Q: The starting design is a 74-residue minibinder against an MGMT family protein from Thermoprotei.

Target: MARRSIGAEAIEEAVYILLMLIPLGRVTTYSSLARTLGISPRTVGRILSRNRNIVVIPCHRVVMRDGRIGGYTPGGVGIKKRLLELEGVRFRGDRVDPGCVIDIAEMLGVGRRSRAPNI

Starting binder: SKELKRKLLDILRKHSRRIVKRVEDPKQRERLKEVFDKMEELIESNPSDDEEKTAYLKRIFENLKKILKKYKNR

The two are predicted to dock like this:
Amino acid sequence: MARRSIGAEAIEEAVYILLMLIPLGRVTTYSSLARTLGISPRTVGRILSRNRNIVVIPCHRVVMRDGRIGGYTPGGVGIKKRLLELEGVRFRGDRVDPGCVIDIAEMLGVGRRSRAPNI
Amino acid sequence: SKELKRKLLDILRKHSRRIVKRVEDPKQRERLKEVFDKMEELIESNPSDDEEKTAYLKRIFENLKKILKKYKNR
């Protein structure tokens, strides 16, 4: 298992704290988390794949910007979709309904684009 | 619910200070400070007598306690 720097653990912890903002029936995106923290979406995906506390930290509530579900380490895309549906997230085909998506960077007003949210 | 909001802010502030202190990159550190300040603003703006927002804050509070415990020794 690769060693993580102290700073990398701190960023991971920040990602988990941000996920607490996403209520039941809503999702956010890898890109909005990345923009919030000033890191890459790939780094966000890597952090979420290492989440061992799936009961408390809702990594299944993170989807791709275009609404596609993406990966889910505990049981794959099918399990992730079922969990989201049980929580009340609506789908249009294989994509999450845009009305269910929270942009965390816009919600907090960070990431250099602090215009009023379009939502 | 005023007490819940205060407890949540106390835990978030302690957590955020620990996280920010551990990040050496100055740009990343400033971004984290901004993010946590905005989270505090969001929590502080929540009316204490709104039952839906209070339930939401309670869930955040309980989960932050678990996260703090997880990273305490590691």

How does it sit?

A: All structures and binding effects here are computed predictions, not laboratory measurements. Three binder helices meet the target. Helix 1 brings arginines to the target's acidic E9 and E13. Helix 2 covers a largely hydrophobic surface including target I17, L21, L37 and L108, while helix 3 lies against target Y16, M20 and V56.

Q: Binder I19, in helix 1, rests against target A10 and E13. After I19Y, does the binder bind more or less avidly?

A: Far less avidly, the predictions suggest. No reliable bound arrangement emerges. Tyrosine's ring is probably too bulky for a spot so close to the target helix.

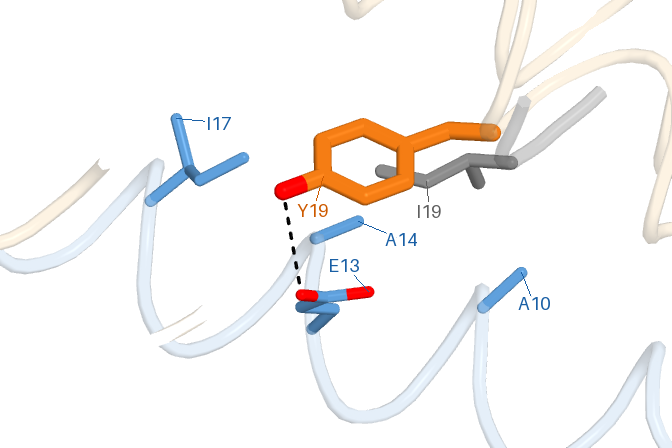
I19Y is shown with the old side chain gray, the new one orange, and target A10, E13, A14 and I17 blue. The close-ups each come from a single predicted structure, whose polar contacts are dashed; the discussion ignores those that don't recur across predictions.

Q: Binder N63, in helix 3, touches target M20 and V56. Is it true, as my colleague thinks, that N63W binds more poorly than the running best?

A: Yes, predicted binding is much poorer. The binder's placement becomes uncertain, perhaps because tryptophan cannot fit where the small asparagine sits.

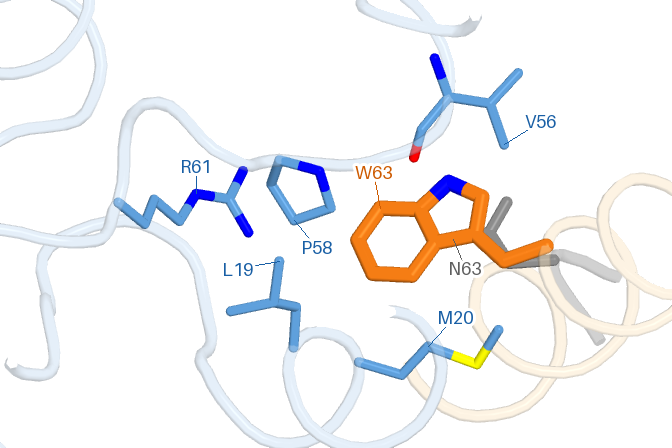
N63W is shown near target M20, V56, P58 and R61.

Q: Binder R18, in helix 1, forms a salt bridge with target E13. For R18Q, which way does binding move?

A: Neither way, as modelled. Glutamine makes no lasting target contact, and binder R22 also loses its bridge to target E9. The charge at position 18 seems dispensable.

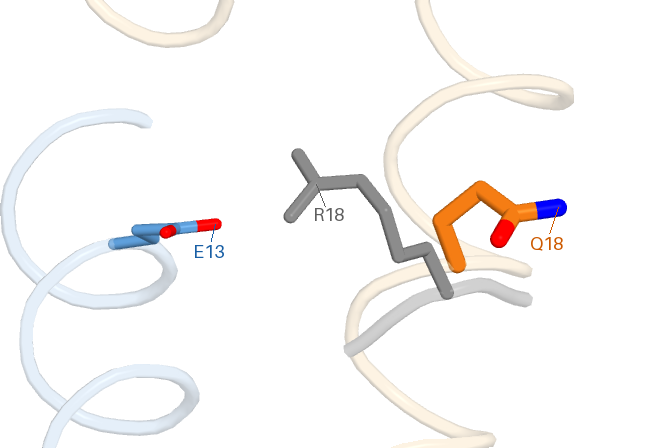
R18Q appears beside target E13.

Q: Back at binder I19, against target A10 and E13, is the I19M variant going to bind worse?

A: Yes, it is predicted to be worse. Methionine also reaches target A14 and I17, but other contacts disappear, including binder R18's salt bridge and binder H15's packing with target I17. The longer chain may unsettle its neighbours.

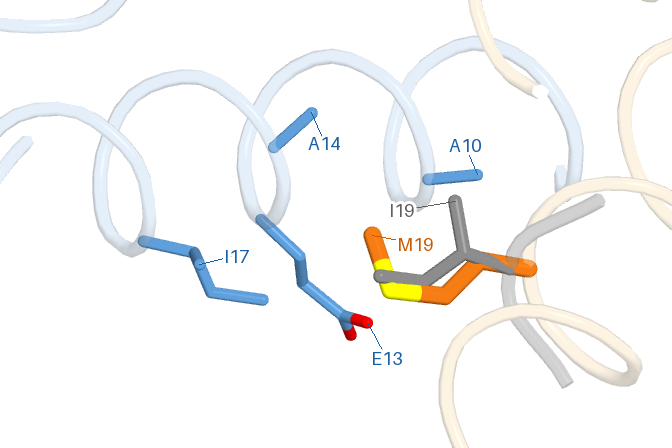
I19M is drawn with target A10, E13, A14 and I17.

Q: Binder L32, in helix 2, contacts target I11. Rank L32I against the running best: which binds more strongly?

A: The variant is predicted to be stronger and becomes the running best. Isoleucine touches the same target I11, so the contacts do not explain the gain. Its different branching may fit more snugly.

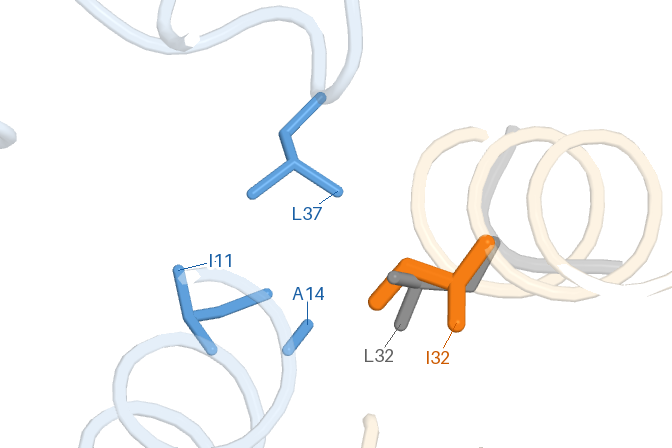
L32I is shown among target I11, A14 and L37.

Q: Binder I67, in helix 3, now lies against target Y16, I17 and M20. After I67L, is binding more or less avid?

A: More avid, by prediction, so I67L joins L32I in the running best. Leucine meets target I57 instead. It may suit that hydrophobic patch better, and it generally favors a helix more than isoleucine does.

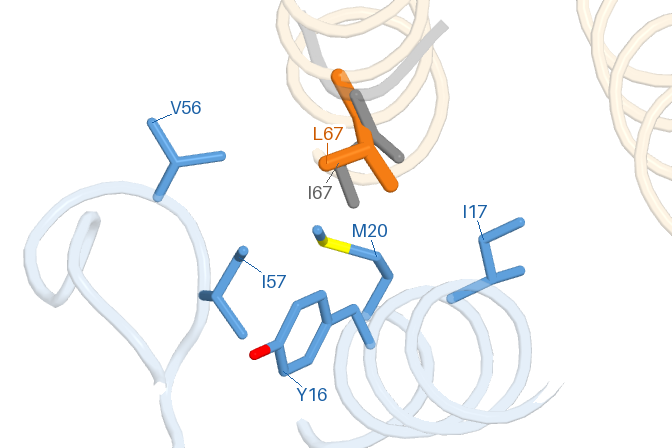
I67L appears with target Y16, I17, M20, V56 and I57.

Q: Binder R22 bridges to target E9 and E13 and touches I6 and A10. Binder K38 meets target L108 and V110, and binder I60 meets target M20 and L21. Does R22Y+K38H+I60R bind more poorly, as my colleague suspects?

A: Yes, far more poorly in the prediction, with no dependable docking. Losing salt bridges or pushing a charge into hydrophobic packing could be responsible, but the replacements cannot be separated.

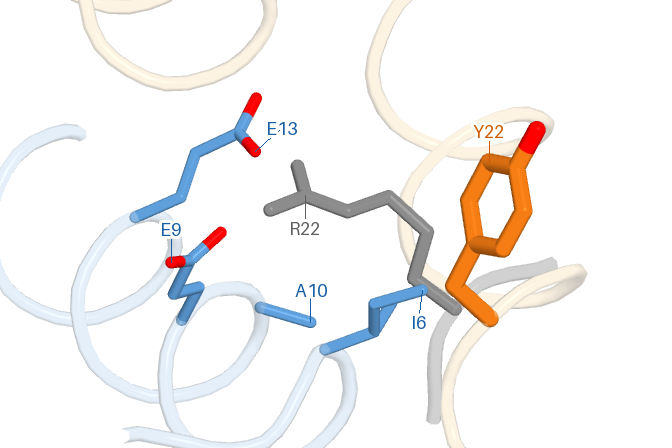
R22Y is shown with target I6, E9, A10 and E13.

Q: Binder K38 and I60 have those same partners, and binder L64, in helix 3, touches target I17. Which direction does binding take with K38R+I60T+L64F?

A: Sharply downward, as computed. R38 keeps its packing and adds a hydrogen bond to target L108's backbone, F64 contacts target I17 and M20, and T60 only grazes target M20. Lost packing at 60 or crowding at 64 might outweigh the additions, though neither is isolated.

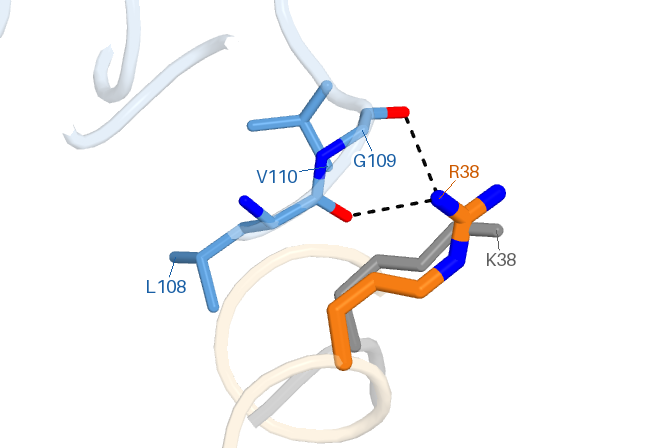
K38R appears beside target L108, G109 and V110.

Q: Binder M39, in helix 2, nestles among target I17, L18, L21 and L108. Is M39N going to bind worse?

A: Yes, far worse, the prediction says. No convincing complex forms. A polar amide is probably costly to bury among side chains that offer it no hydrogen bonds.

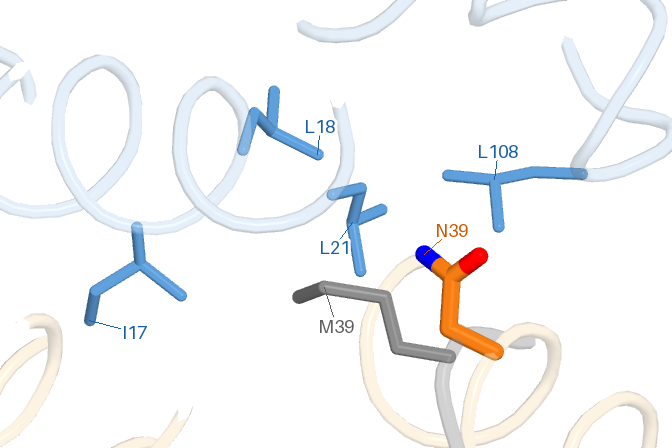
M39N is overlaid on the earlier design's pose, with target I17, L18, L21 and L108.

Q: Binder R22, in helix 1, pairs with target E9 and E13 and leans on I6 and A10. Which binds more strongly, R22Q or the running best?

A: Neither; they are predicted to be equivalent. Glutamine retains only target I6, while binder H15 gains a hydrogen bond to target E13. The salt bridges appear replaceable, perhaps because water competes for these charges.

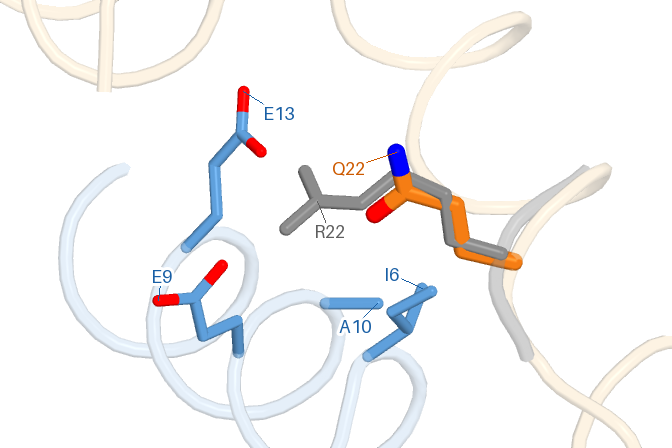
R22Q is drawn with target I6, E9, A10 and E13.

Q: Binder I19 and R22 both contact target A10 and E13, while binder E34, in helix 2, just brushes target V110. After I19Y+R22Y+E34Y, is binding more or less avid?

A: Much less avid, as modelled, and the binder has no settled position. I19Y is already very damaging alone in the starting design, so it may suffice here. The other tyrosines' effects remain unknown.

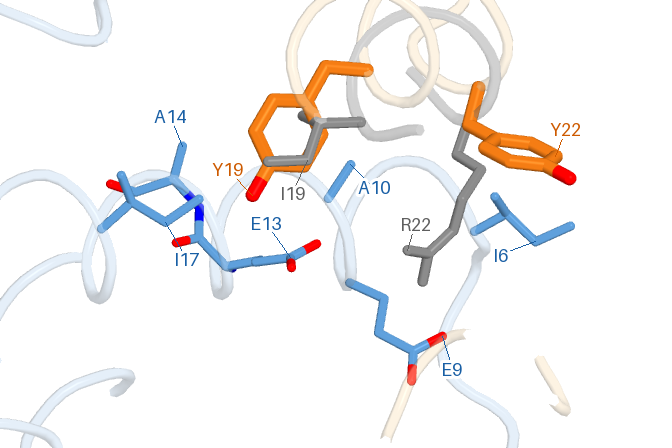
I19Y and R22Y are shown with target I6, E9, A10, E13, A14 and I17.

Q: My colleague expects poorer binding from I19L, again replacing the isoleucine against target A10 and E13. Is that so?

A: No, predicted binding is comparable. Leucine keeps both partners and adds target A14. Taken with tyrosine and methionine, this suggests a preference for a compact, branched hydrophobic side chain. The running best keeps isoleucine.

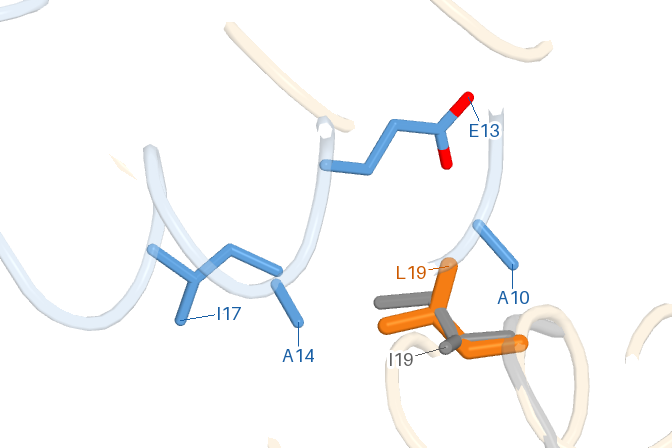
I19L appears with target A10, E13, A14 and I17.

Q: Binder K38, in helix 2, lies along target L108 and V110. Which way does K38F move binding?

A: Steeply downward, by prediction, leaving no trustworthy pose. Although the partners are hydrophobic, a rigid ring may not lie where lysine's slender, flexible chain does.

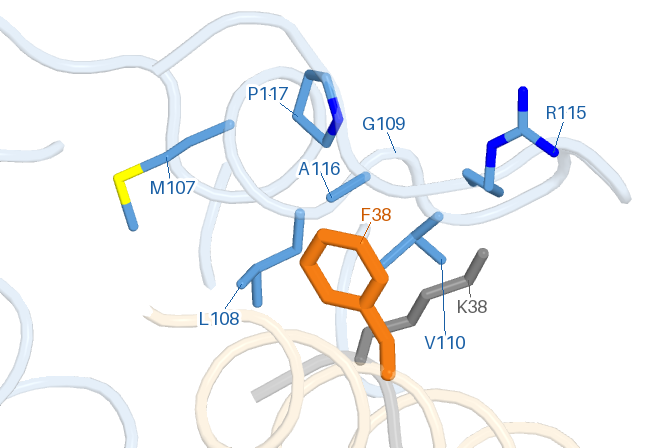
K38F is shown near target M107, L108, G109 and V110.

Q: Binder F36, in helix 2, rests on target I17. Is F36H going to bind worse?

A: Yes, it is expected to be far worse. Histidine scarcely reaches target I17, and binder R22 loses both salt bridges. The smaller, more polar ring probably fills this hydrophobic space poorly.

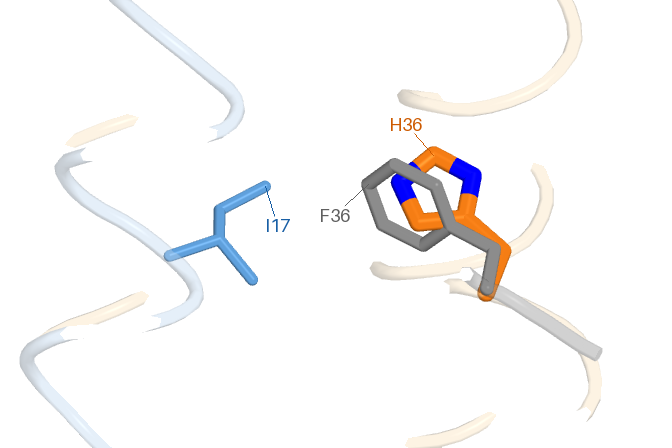
F36H appears beside target I17.

Q: In helix 2, binder K38 touches target L108 and V110, binder M39 target I17, L18, L21 and L108, and binder L42 target M107. How does K38M+M39V+L42M rank against the running best?

A: They look equivalent in the prediction. M38 keeps lysine's partners, V39 retains only target L21 and L108, and M42 spans target M107 and L108. These nonpolar chains seem acceptable together, although gains and losses could be cancelling.

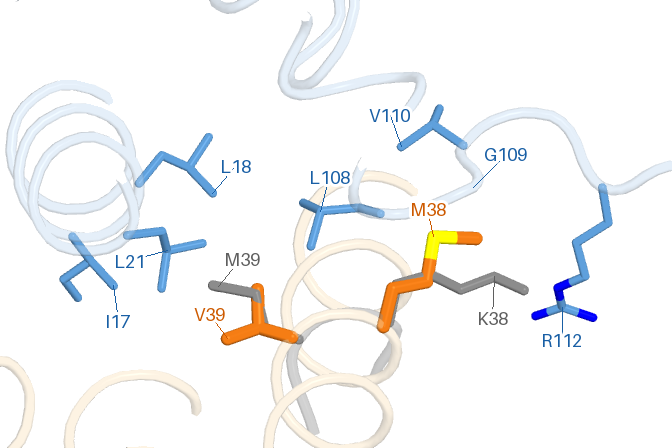
M39V and K38M are drawn with target I17, L18, L21, L108 and V110.

Q: Binder E34 makes only glancing contact with target V110. After E34Q, is binding more or less avid?

A: Apparently neither; computed binding looks unchanged. Glutamine settles against target V110, and the negative charge seems to matter little.

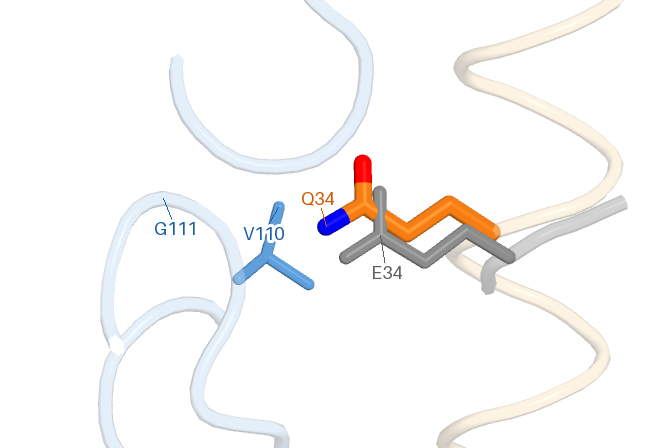
E34Q is shown beside target V110 and G111.

Q: Binder Y56, in helix 3, lies against target L21 and P23 and hydrogen-bonds to L21's backbone. Does Y56W bind more poorly, as my colleague believes?

A: No, modelled binding is comparable. Tryptophan preserves both the packing and the hydrogen bond, so either aromatic donor seems to serve.

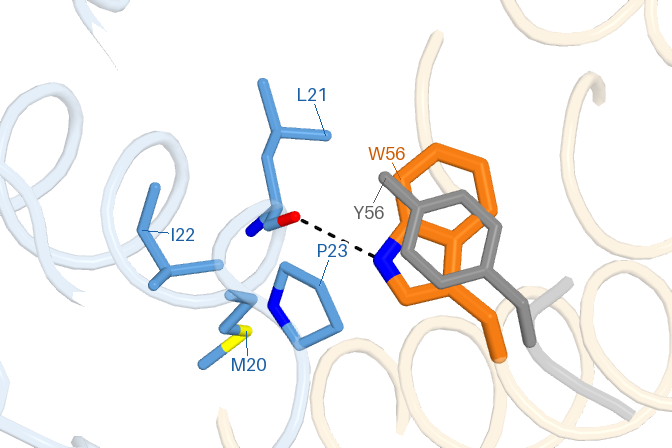
Y56W appears with target M20, L21, I22 and P23.

Q: Binder R31, in helix 2, hydrogen-bonds to the backbone of target R35 and T36 and touches L37. Binder L42 meets target M107, and binder K66, in helix 3, meets target V56. Which way does R31I+L42Y+K66V move binding?

A: Upward: predicted binding improves, making this the running best. I31 gives up the hydrogen bonds but keeps target L37, Y42 covers target M107 and L108, and V66 stays on target V56. Uncharged packing may suit these hydrophobic partners, but no single replacement can take the credit.

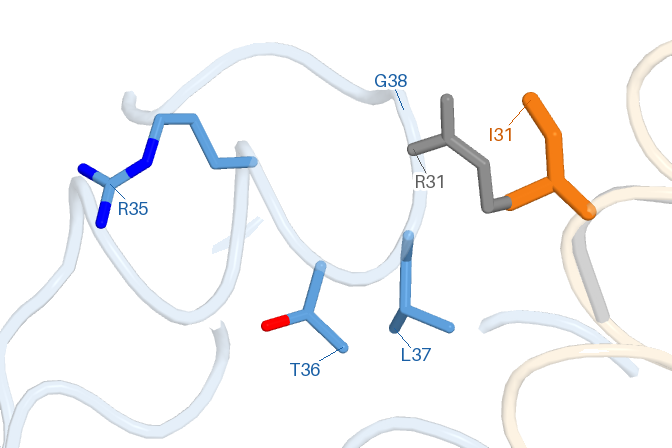
R31I is shown with target R35, T36, L37 and G38.

Q: Which design is best overall?

A: The one carrying R31I+L32I+L42Y+K66V+I67L. It is predicted to bind far better than the start, with a confidently modelled interface.

Its sequence: SKELKRKLLDILRKHSRRIVKRVEDPKQREIIKEVFDKMEEYIESNPSDDEEKTAYLKRIFENLKVLLKKYKNR

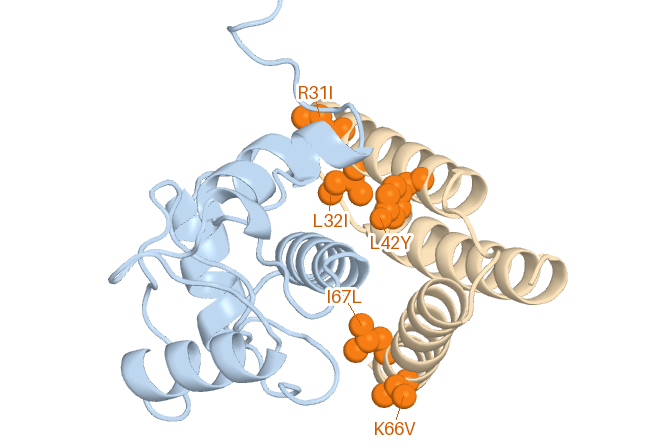
The final complex is shown with the target pale blue, the binder pale orange and the side chains that differ from the start as orange spheres.

Q: What does this target want from a binder?

A: The predictions favor well-fitted hydrophobic packing over target I17, L18, M20, L21 and L108. Binder F36 and M39 appear central, with I60 and L64 alongside. Binder position 19 does best with isoleucine or leucine, 32 with isoleucine and 67 with leucine, while 56 accepts tyrosine or tryptophan. Around these, binder I31, Y42 and V66 are favored as a set.

The predictions disfavor polar replacements at binder 36 and 39, large rings at 19, 38 and 63, and methionine at 19. The charges at binder 18, 22 and 34 can each give way to glutamine with little computed effect. Shape and nonpolar fit seem to matter more here than any one charged pair, and touching more of the target does not by itself improve predicted binding.